Biochemist: The target is a bacterial methylated-DNA--[protein]-cysteine S-methyltransferase: MTDFSEEVYATVQRIPRGRIINYGGVAALVGNPRAARGVGYALSHLPSGTDVPWWRVVNRRGGISTSRFTGTAQTQRAILESEGVEFDDLGHASFERFGWDPYAA

The starting binder is a nanobody, numbered sequentially along its chain: QVQLVESGGGLVQAGGSLRLSCAASGYLFNFVFVGWYRQAPGKERELVAGIVTAGDETYYADSVKGRFTISRDNAKNTVYLQMNSLKPEDTAVYYCAALRVGEGLKLYWGQGTQVTVSS

Computed backbone of the complex, before any changes:
């Protein structure tokens, strides 16, 4: 596990239930704003038994990027909906309504 | 390699109950999500119930809330779906699936077990 991956996991762990952030936002928080694909890679390689809330990370439009396999996108959406996140007709959640602000106290 | 084997399907009258089991050959905490999906003829596969494994958070589709309960037994590497108050519209092939990390969050699927609810 790399230092970058550990920073990603620690950052994503901070995302509250019912809140979302995009991959680029996580990359910026770990000090490497150009590394959004690296965030995706790190979340695809989570350690076993982790409770890192990977489902709370979405694409820049608030949509789900895990649609490559049958059922994966449906799963992520279902978990987010159970947390109170709402999706529009295009499959996008509003960052204005559901975005995580890590600097809000 | 992970194998998922469903059991417990069958024919049941409306109002009856069935308990589905999904046994895994690998440790289930190696997955971030385990769930039950169903597919009726001519329809798309839908998520029915699921568990986020590390936190034991559960999800249920609106159509089954209050009737179905998902649970797990870590000692047996098994996830259960208790289905009560069954309706003919619950008729479908039920699949166990687990979301594996490390390969792009890929779902691993069982072969399915048929549930038929007669009126």
């Amino acid at each position: 596990m790399t230092d970058f991956s550990e920073e990603v996991y620690a950052t994503v762990q901070r995302i509250p239930r019912g809140r979302i952030i995009n991959y680029g936002g996580v990359a910026a928080l770990v000090g490497n704003p150009r590394a959004a694909r690296g965030v995706g890679y790190a979340l695809s390689h989570l350690p076993s038994g982790t409770d890192v809330p990977w489902w709370r990370v979405v694409n820049r439009r608030g949509g789900i990027s895990t649609s490559r396999f049958t059922g994966t996108a449906q799963t992520q959406r279902a978990i987010l909906e159970s947390e109170g996140v709402e999706f529009d007709d295009l499959g996008h959640a509003s960052f204005e309504r559901f975005g995580w602000d890590p600097y809000a106290a | 390699q992970v194998q998922l084997v469903e059991s417990g399907g069958g024919l049941v009258q409306a109002g009856g109950s069935l308990r589905l089991s999904c046994a895994a050959s690998g440790y289930l905490f190696n997955f971030v999500f385990v769930g039950w999906y169903r597919q009726a003829p001519g329809k798309e596969r839908e998520l029915v119930a699921g568990i986020v494994t590390a936190g034991d958070e559960t999800y249920y589709a609106d159509s089954v809330k209050g009737r179905f309960t998902i649970s797990r037994d870590n000692a047996k590497n098994t996830v259960y779906l208790q289905m009560n108050s069954l309706k003919p519209e619950d008729t479908a092939v039920y699949y166990c699936a687990a979301l594996r990390v490390g390969e792009g969050l890929k779902l691993y699927w069982g072969q399915g077990t048929q549930v038929t609810v007669s009126s």

All structures and binding effects here are computed rather than measured.

How does a mutant with Val32→Thr, Val101→Thr and Leu107→Gln fare?

Structural biologist: It scores above the starting design and becomes the incumbent. In CDR1, Val32 only grazes target Trp54, whereas Thr32 packs against it and forms a hydrogen bond. In CDR3, previously idle position 101 now hydrogen-bonds to the backbone of target Leu46. Gln107 retains leucine's contact with target Gly71 and adds a hydrogen bond to Thr75. Each new polar group finds a partner, but their contributions can't be separated.

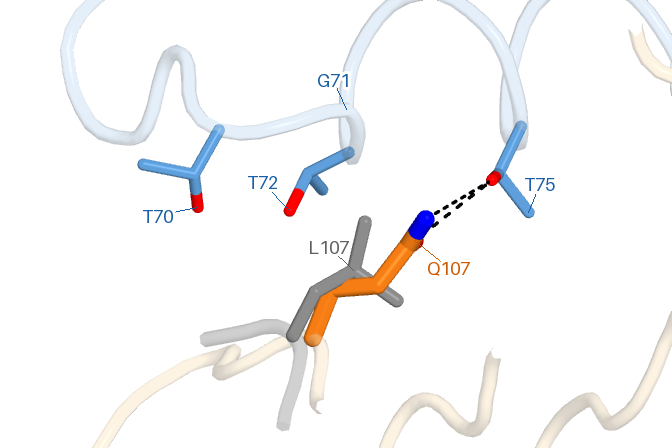
Leu107→Gln beside target Gly71 and Thr75, with the old side chain gray, the new one orange and target residues blue. Throughout, dashed lines are the polar contacts of just the one model drawn; some don't hold up in repeat predictions, and the text doesn't count them.

Biochemist: What about adding Val52→Glu and Glu103→Leu?

Structural biologist: That pair is predicted to be severely damaging, and no reliable complex emerges. The incumbent's Val52, in CDR2, rests against target Trp55 and Ile79, while Glu103 just brushes target Ser44 and His45. Putting a charge against that hydrophobic patch may be costly, though either substitution could be responsible.

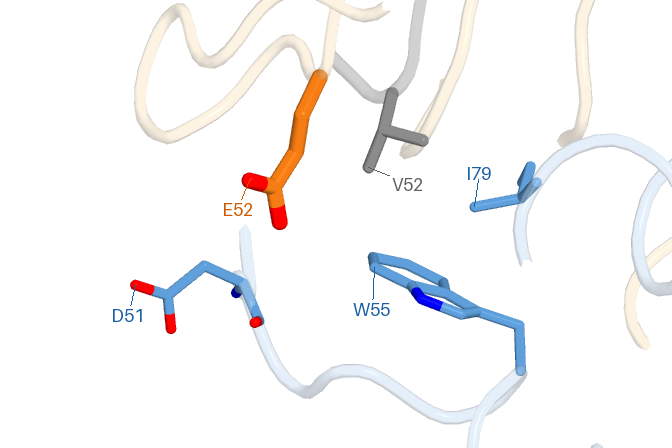
Val52→Glu with target Asp51, Trp55 and Ile79.

Biochemist: And Val52→Leu alone?

Structural biologist: It scores about level, so the incumbent stays. Leucine covers the same target residues, Trp55 and Ile79, while binder Glu57 loses its packing against target Arg17. There seems to be room for an extra carbon, but no reward for it.

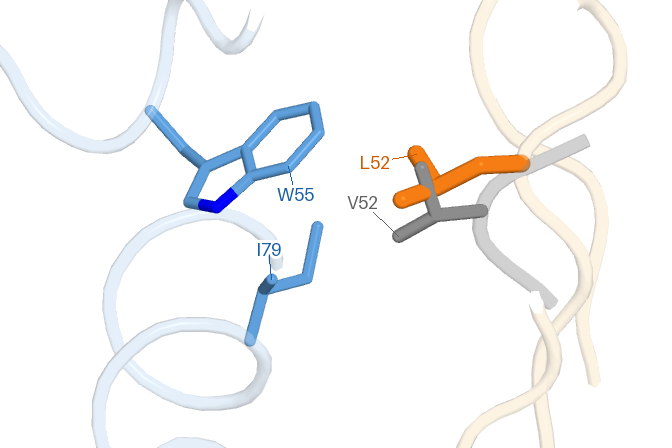
Val52→Leu beside target Trp55 and Ile79.

Biochemist: What does Leu99→Thr do in CDR3?

Structural biologist: The mutant is less likely to bind, by the model, and is dropped. Leu99 lies against target Trp54, but the shorter, more polar threonine hardly reaches that ring or Thr75. Binder Thr32 also loses its hold on Trp54. I infer that this spot prefers a hydrophobic side chain.

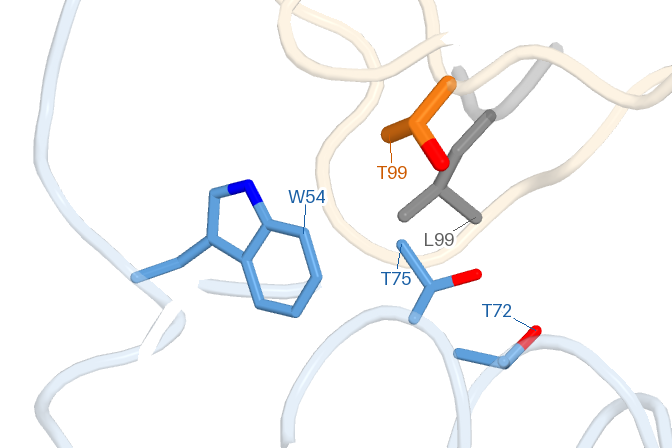
Leu99→Thr with target Trp54, Thr72 and Thr75.

Biochemist: Suppose Thr32→Ile, Val52→Gln and Leu99→Val come together.

Structural biologist: They are predicted to be tolerated, without displacing the incumbent. The binder shifts, and Ile32 meets target Trp55 instead of Trp54. Gln52 trades hydrophobic packing for hydrogen bonds to target Ser82 and Glu83, so a neutral polar residue can fit there. Val99 maintains the packing on target Trp54 that similarly sized threonine loses, consistent with a preference for nonpolar contact.

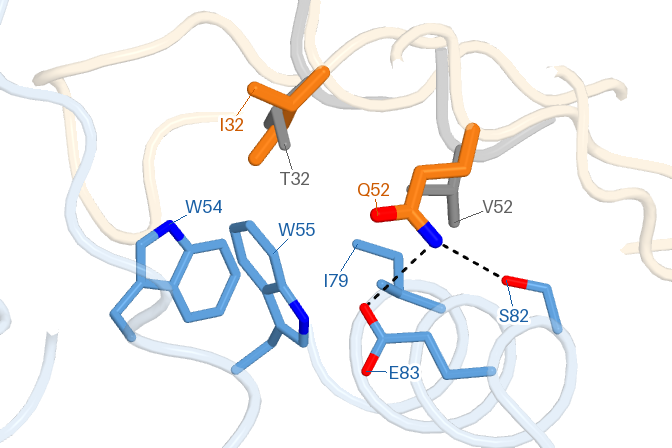
Val52→Gln and Thr32→Ile near target Trp54, Trp55, Ser82 and Glu83, with the old binder overlaid on the new pose.

Biochemist: How about Thr32→Leu with Gln107→Arg?

Structural biologist: This mutant scores far below the incumbent and has no convincing placement. It removes the side chains that hydrogen-bond to target Trp54 and Thr75. Since position 32 can accept isoleucine, I suspect the long, charged arginine, but it isn't tested alone.

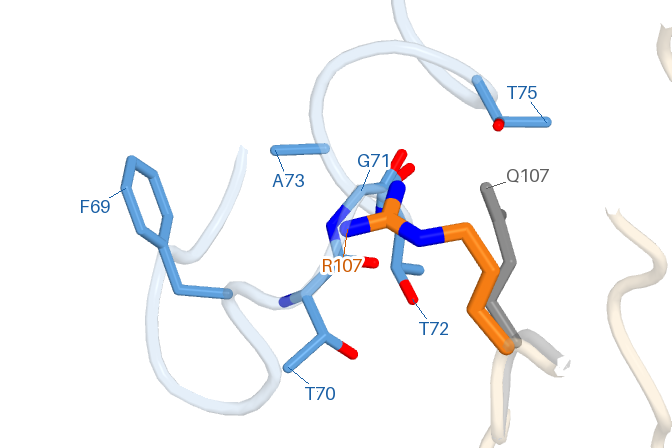
Gln107→Arg near target Gly71 and Thr75, with the mutant overlaid on the earlier pose.

Biochemist: What happens with Phe33→Leu, Thr101→Ser and Lys106→Arg?

Structural biologist: By the model, binding becomes much less likely, and the arrangement is uncertain. In the incumbent, Phe33 spans target Thr75 and Ile79, Thr101 engages target Leu46, and Lys106 has no lasting partner. Serine preserves the hydroxyl and arginine the charge, which makes the lost aromatic ring a plausible cause.

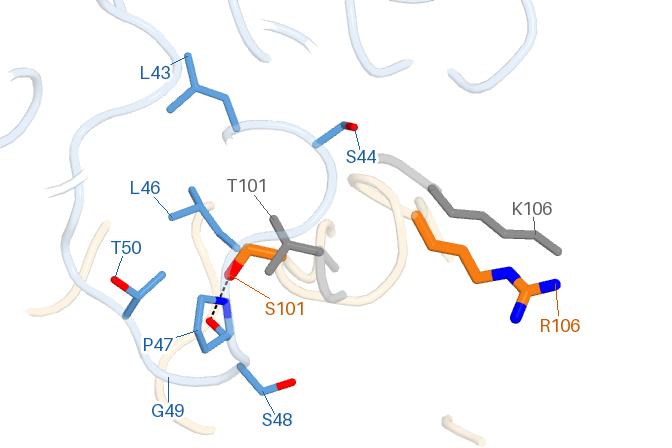
Thr101→Ser and Lys106→Arg with the target stretch from Leu43 to Thr50.

Biochemist: And Phe33→Tyr, Glu103→Phe and Lys106→Leu?

Structural biologist: The combination is predicted to be very damaging, leaving no trustworthy structure. Tyrosine adds a hydroxyl to the ring that meets target Thr75 and Ile79, while two charged CDR3 residues with little target contact turn hydrophobic. The old contacts don't reveal which matters.

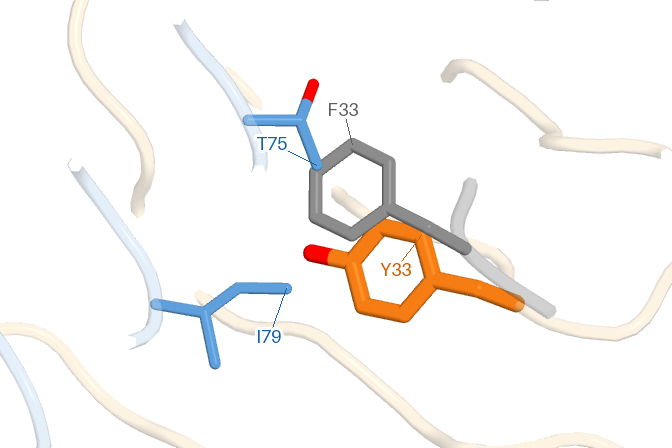
Phe33→Tyr beside target Thr75 and Ile79.

Biochemist: Within CDR1, what comes of Asn30→Ala plus Thr32→Ile?

Structural biologist: The mutant is about as likely to bind, by the model, and isn't carried forward. Ala30 gives up asparagine's contacts with target Ser48 and Gly49. Ile32 loses the hydrogen bond to target Trp54 but leans on both Trp54 and Trp55, so extra hydrophobic contact may offset the losses.

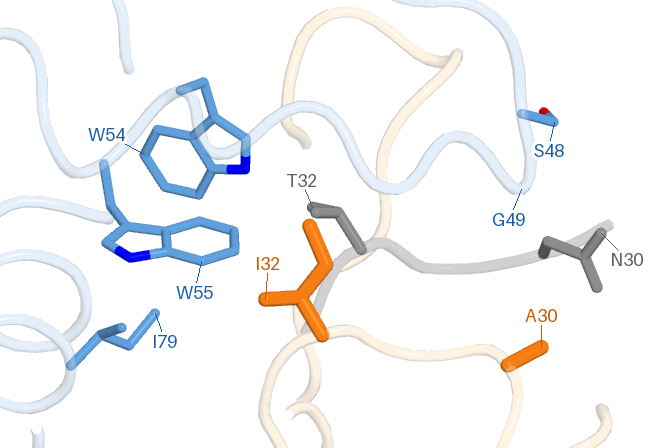
Thr32→Ile and Asn30→Ala with target Ser48, Gly49, Trp54 and Trp55.

Biochemist: Where do Tyr59→Asn and Leu99→Gly leave the design?

Structural biologist: It scores far below the incumbent, with no dependable pose. Tyr59 in CDR2 normally lies along a target helix at Ala78 and Ser82, and Leu99 against target Trp54. Shrinking both probably strips packing from two places, and glycine may also loosen CDR3.

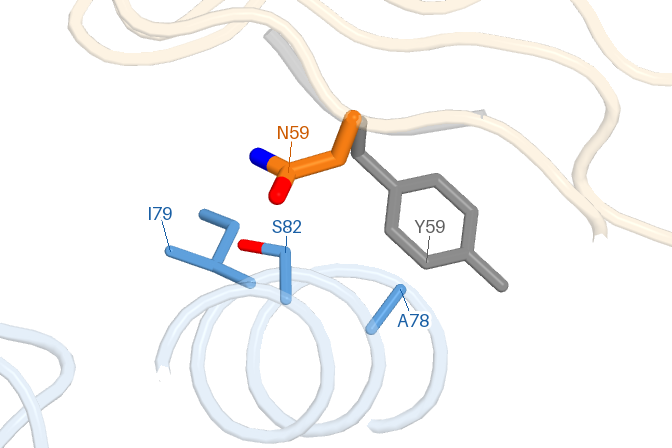
Tyr59→Asn near target Ala78, Ile79 and Ser82, with the mutant placed on the earlier pose.

Biochemist: Take Phe33→Thr, Glu57→Leu and Gly104→Gln.

Structural biologist: Together they are predicted to be strongly damaging, and the binder can't be placed with confidence. Gone are the ring against target Thr75 and Ile79 and Glu57's salt bridge to target Arg17. Gly104 shares a backbone hydrogen bond with target Ser44, in a geometry that might not suit glutamine. Any of these could contribute.

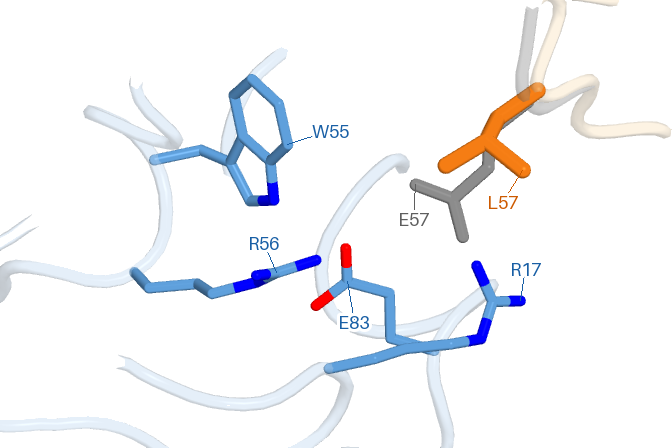
Glu57→Leu near target Arg17, Arg56 and Glu83, with the mutant superposed on the earlier pose.

Biochemist: What about Phe33→Leu with Thr101→Val?

Structural biologist: This mutant is far less likely to bind, by the model, and yields no credible complex. Valine lacks the hydroxyl for bonding to target Leu46, but the starting design docks with valine there. That points toward losing Phe33, whose broad ring may cover target Thr75 and Ile79 better than leucine can.

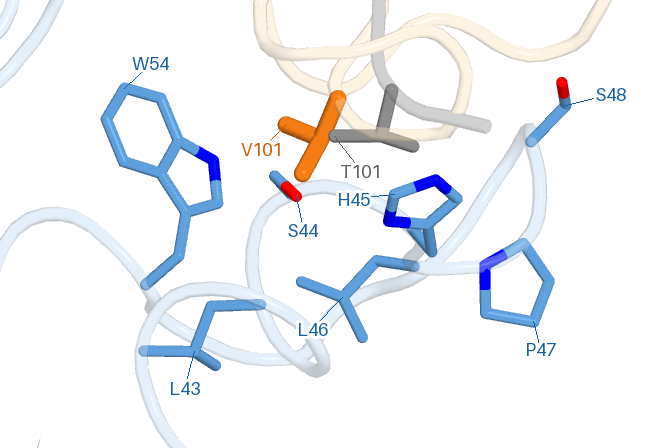
Thr101→Val with target Leu46, Pro47 and Trp54.

Biochemist: And Thr101→Ile by itself?

Structural biologist: It is predicted to be tolerated, with no gain, so threonine stays. The pose moves, and Ile101 leaves target Leu46 to skim Thr50 and Asp51. Binder Thr32 slides from target Trp54 to Trp55, while framework Leu47 gains a backbone hydrogen bond with target Gln74. Thr101's hydrogen bond thus appears dispensable.

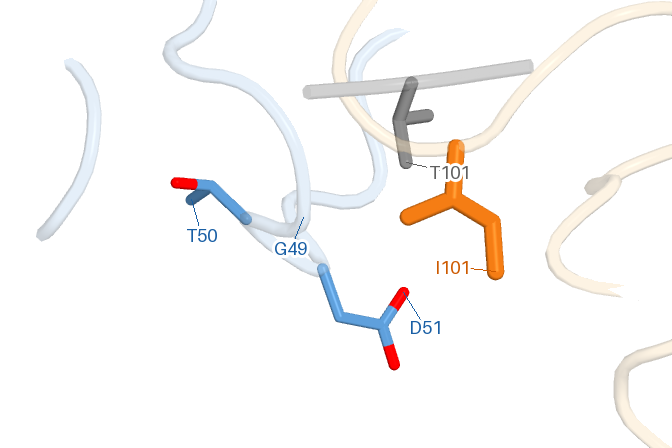
Thr101→Ile near target Gly49, Thr50 and Asp51, with the old binder overlaid on the new pose.

Biochemist: How does Phe29→Leu compare?

Structural biologist: It scores on a par with the incumbent and isn't kept. Phe29 has no consistent target contact, and leucine only brushes target Gly49. Framework Tyr37 loses a hydrogen bond to the backbone of target Gly71, apparently at little cost.

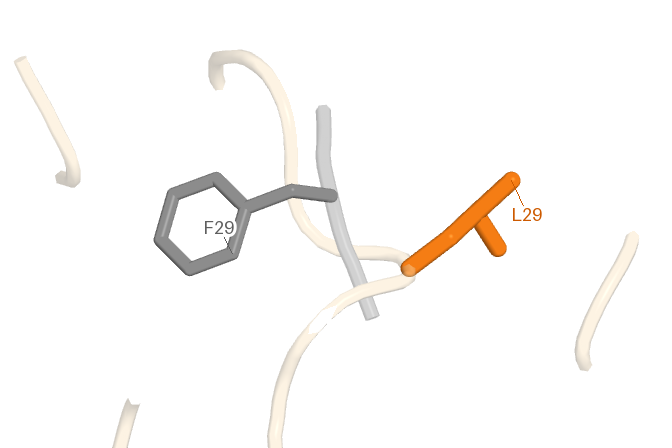
Phe29→Leu, with the old binder overlaid on the new pose and no target residue near enough to draw.

Biochemist: What does Leu99→Ile do?

Structural biologist: This substitution is predicted to be highly advantageous, and the mutant becomes the incumbent. Ile99 keeps leucine's contact with target Trp54 and also reaches Thr72 and Thr75. Elsewhere, hydrogen bonds form from binder Phe29, Asn30 and Leu105 to target Gly49, Ser48 and Thr72, respectively, although binder Tyr37 and Tyr59 lose some contact. Isoleucine is as large and hydrophobic as leucine but branches nearer the backbone, which probably fits this spot better and helps seat the surrounding loops.

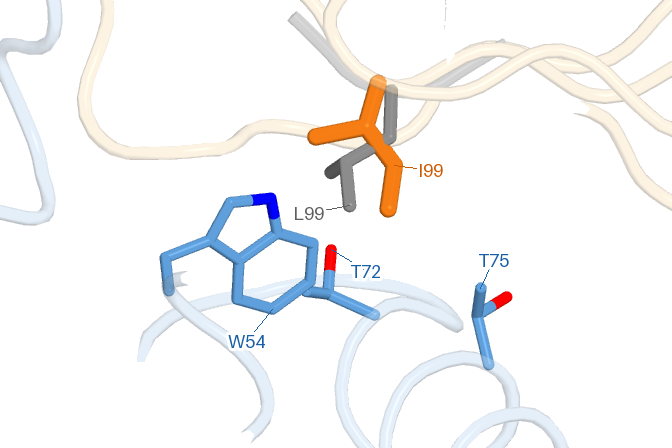
Leu99→Ile with target Trp54, Thr72 and Thr75.

Biochemist: On that background, what about Asp56→Gly and Gly102→Arg?

Structural biologist: The mutant scores above the incumbent and replaces it. Position 56 has no stable target contact either way, and Arg102 keeps glycine's backbone hydrogen bond with target Leu46, so direct contacts don't explain the gain. Binder Val52 and Ala54 do add packing along the target's Gly49 to Asp51 loop, while Ile99 lets go of target Thr72. Glycine might allow CDR2 to settle closer, but neither substitution is isolated.

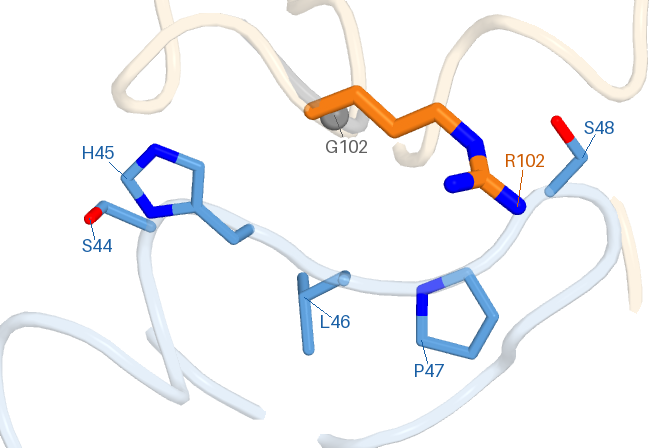
Gly102→Arg beside the target stretch from Ser44 to Ser48.

Biochemist: How does Ile99→Gln turn out?

Structural biologist: It scores far below the incumbent, so isoleucine remains. Glutamine still touches target Trp54 and even hydrogen-bonds to Thr72, but no longer packs against Thr75. Binder Asn30 and Thr32 also lose their hydrogen bonds to target Ser48 and Trp54. A new polar bond seems a poor exchange for a snug hydrophobic fit.

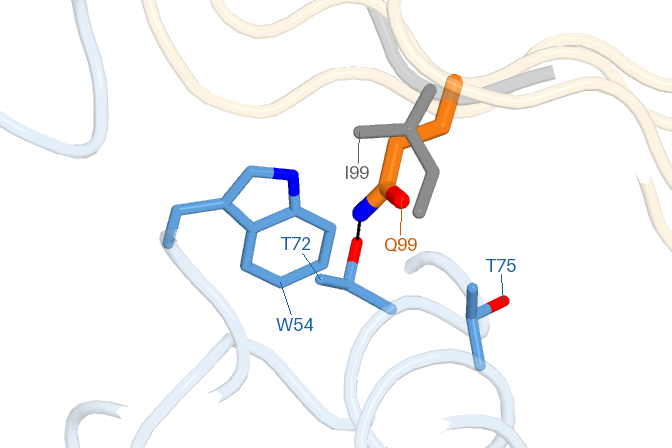
Ile99→Gln with target Trp54, Thr72 and Thr75.

Biochemist: And Phe29→Leu, Glu57→Ser and Ile99→Pro?

Structural biologist: That set is predicted to be severely damaging, with no well-defined complex. The incumbent's Phe29 now rests on target Gly49, so leucine may no longer be harmless. Serine can't replace Glu57's salt bridges to target Arg17 and Arg56, and proline may distort the backbone where Ile99 meets target Trp54 and Thr75. The blame can't be apportioned.

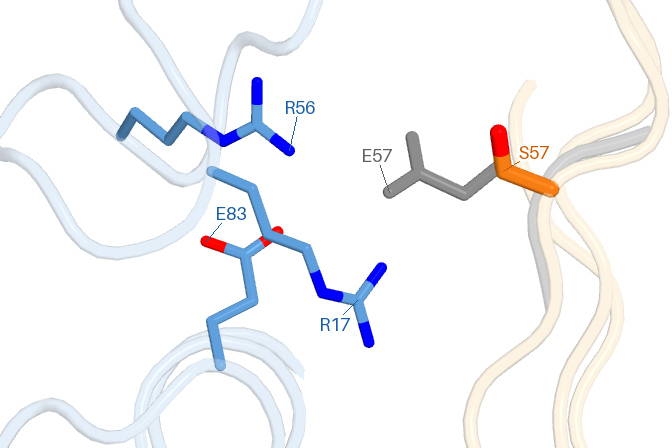
Glu57→Ser near target Arg17, Arg56 and Glu83, with the mutant overlaid on the earlier pose.

Biochemist: Which design comes out best overall?

Structural biologist: The one carrying Val32→Thr, Asp56→Gly, Leu99→Ile, Val101→Thr, Gly102→Arg and Leu107→Gln. It scores far above the start, and its interface is predicted with confidence: QVQLVESGGGLVQAGGSLRLSCAASGYLFNFTFVGWYRQAPGKERELVAGIVTAGGETYYADSVKGRFTISRDNAKNTVYLQMNSLKPEDTAVYYCAAIRTREGLKQYWGQGTQVTVSS

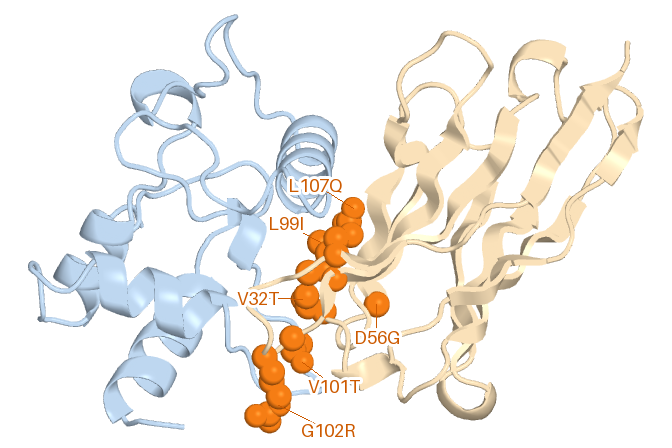
The final complex, with the target pale blue, the binder pale orange and side chains that differ from the start as orange spheres.

Biochemist: So what does this target want from a binder?

Structural biologist: Most clearly, the predictions favor a hydrophobic side chain at binder position 99, with isoleucine the best tried, against target Trp54 and Thr75. They also appear to favor aromatic Phe33 and Tyr59 along the target helix bearing Ile79, and acidic Glu57 facing target Arg17 and Arg56, though that evidence comes from combined substitutions.

Around these, the favored design uses neutral hydrogen-bonding residues: Asn30 at target Ser48, Thr32 at target Trp54 and Gln107 at target Thr75. Its CDR3 backbone bonds to target Ser44, Leu46 and Thr72, while framework Tyr37, Arg45 and Trp109 hold the target's Thr70 to Thr75 stretch. There is some latitude, with isoleucine tolerated at binder positions 32 and 101, and leucine or glutamine at 52, in the settings tried.

The predictions argue against polar residues at binder position 99 and, more tentatively, against glycine or proline there, glutamate at 52, arginine at 107, and replacing Phe33, Glu57 or Tyr59.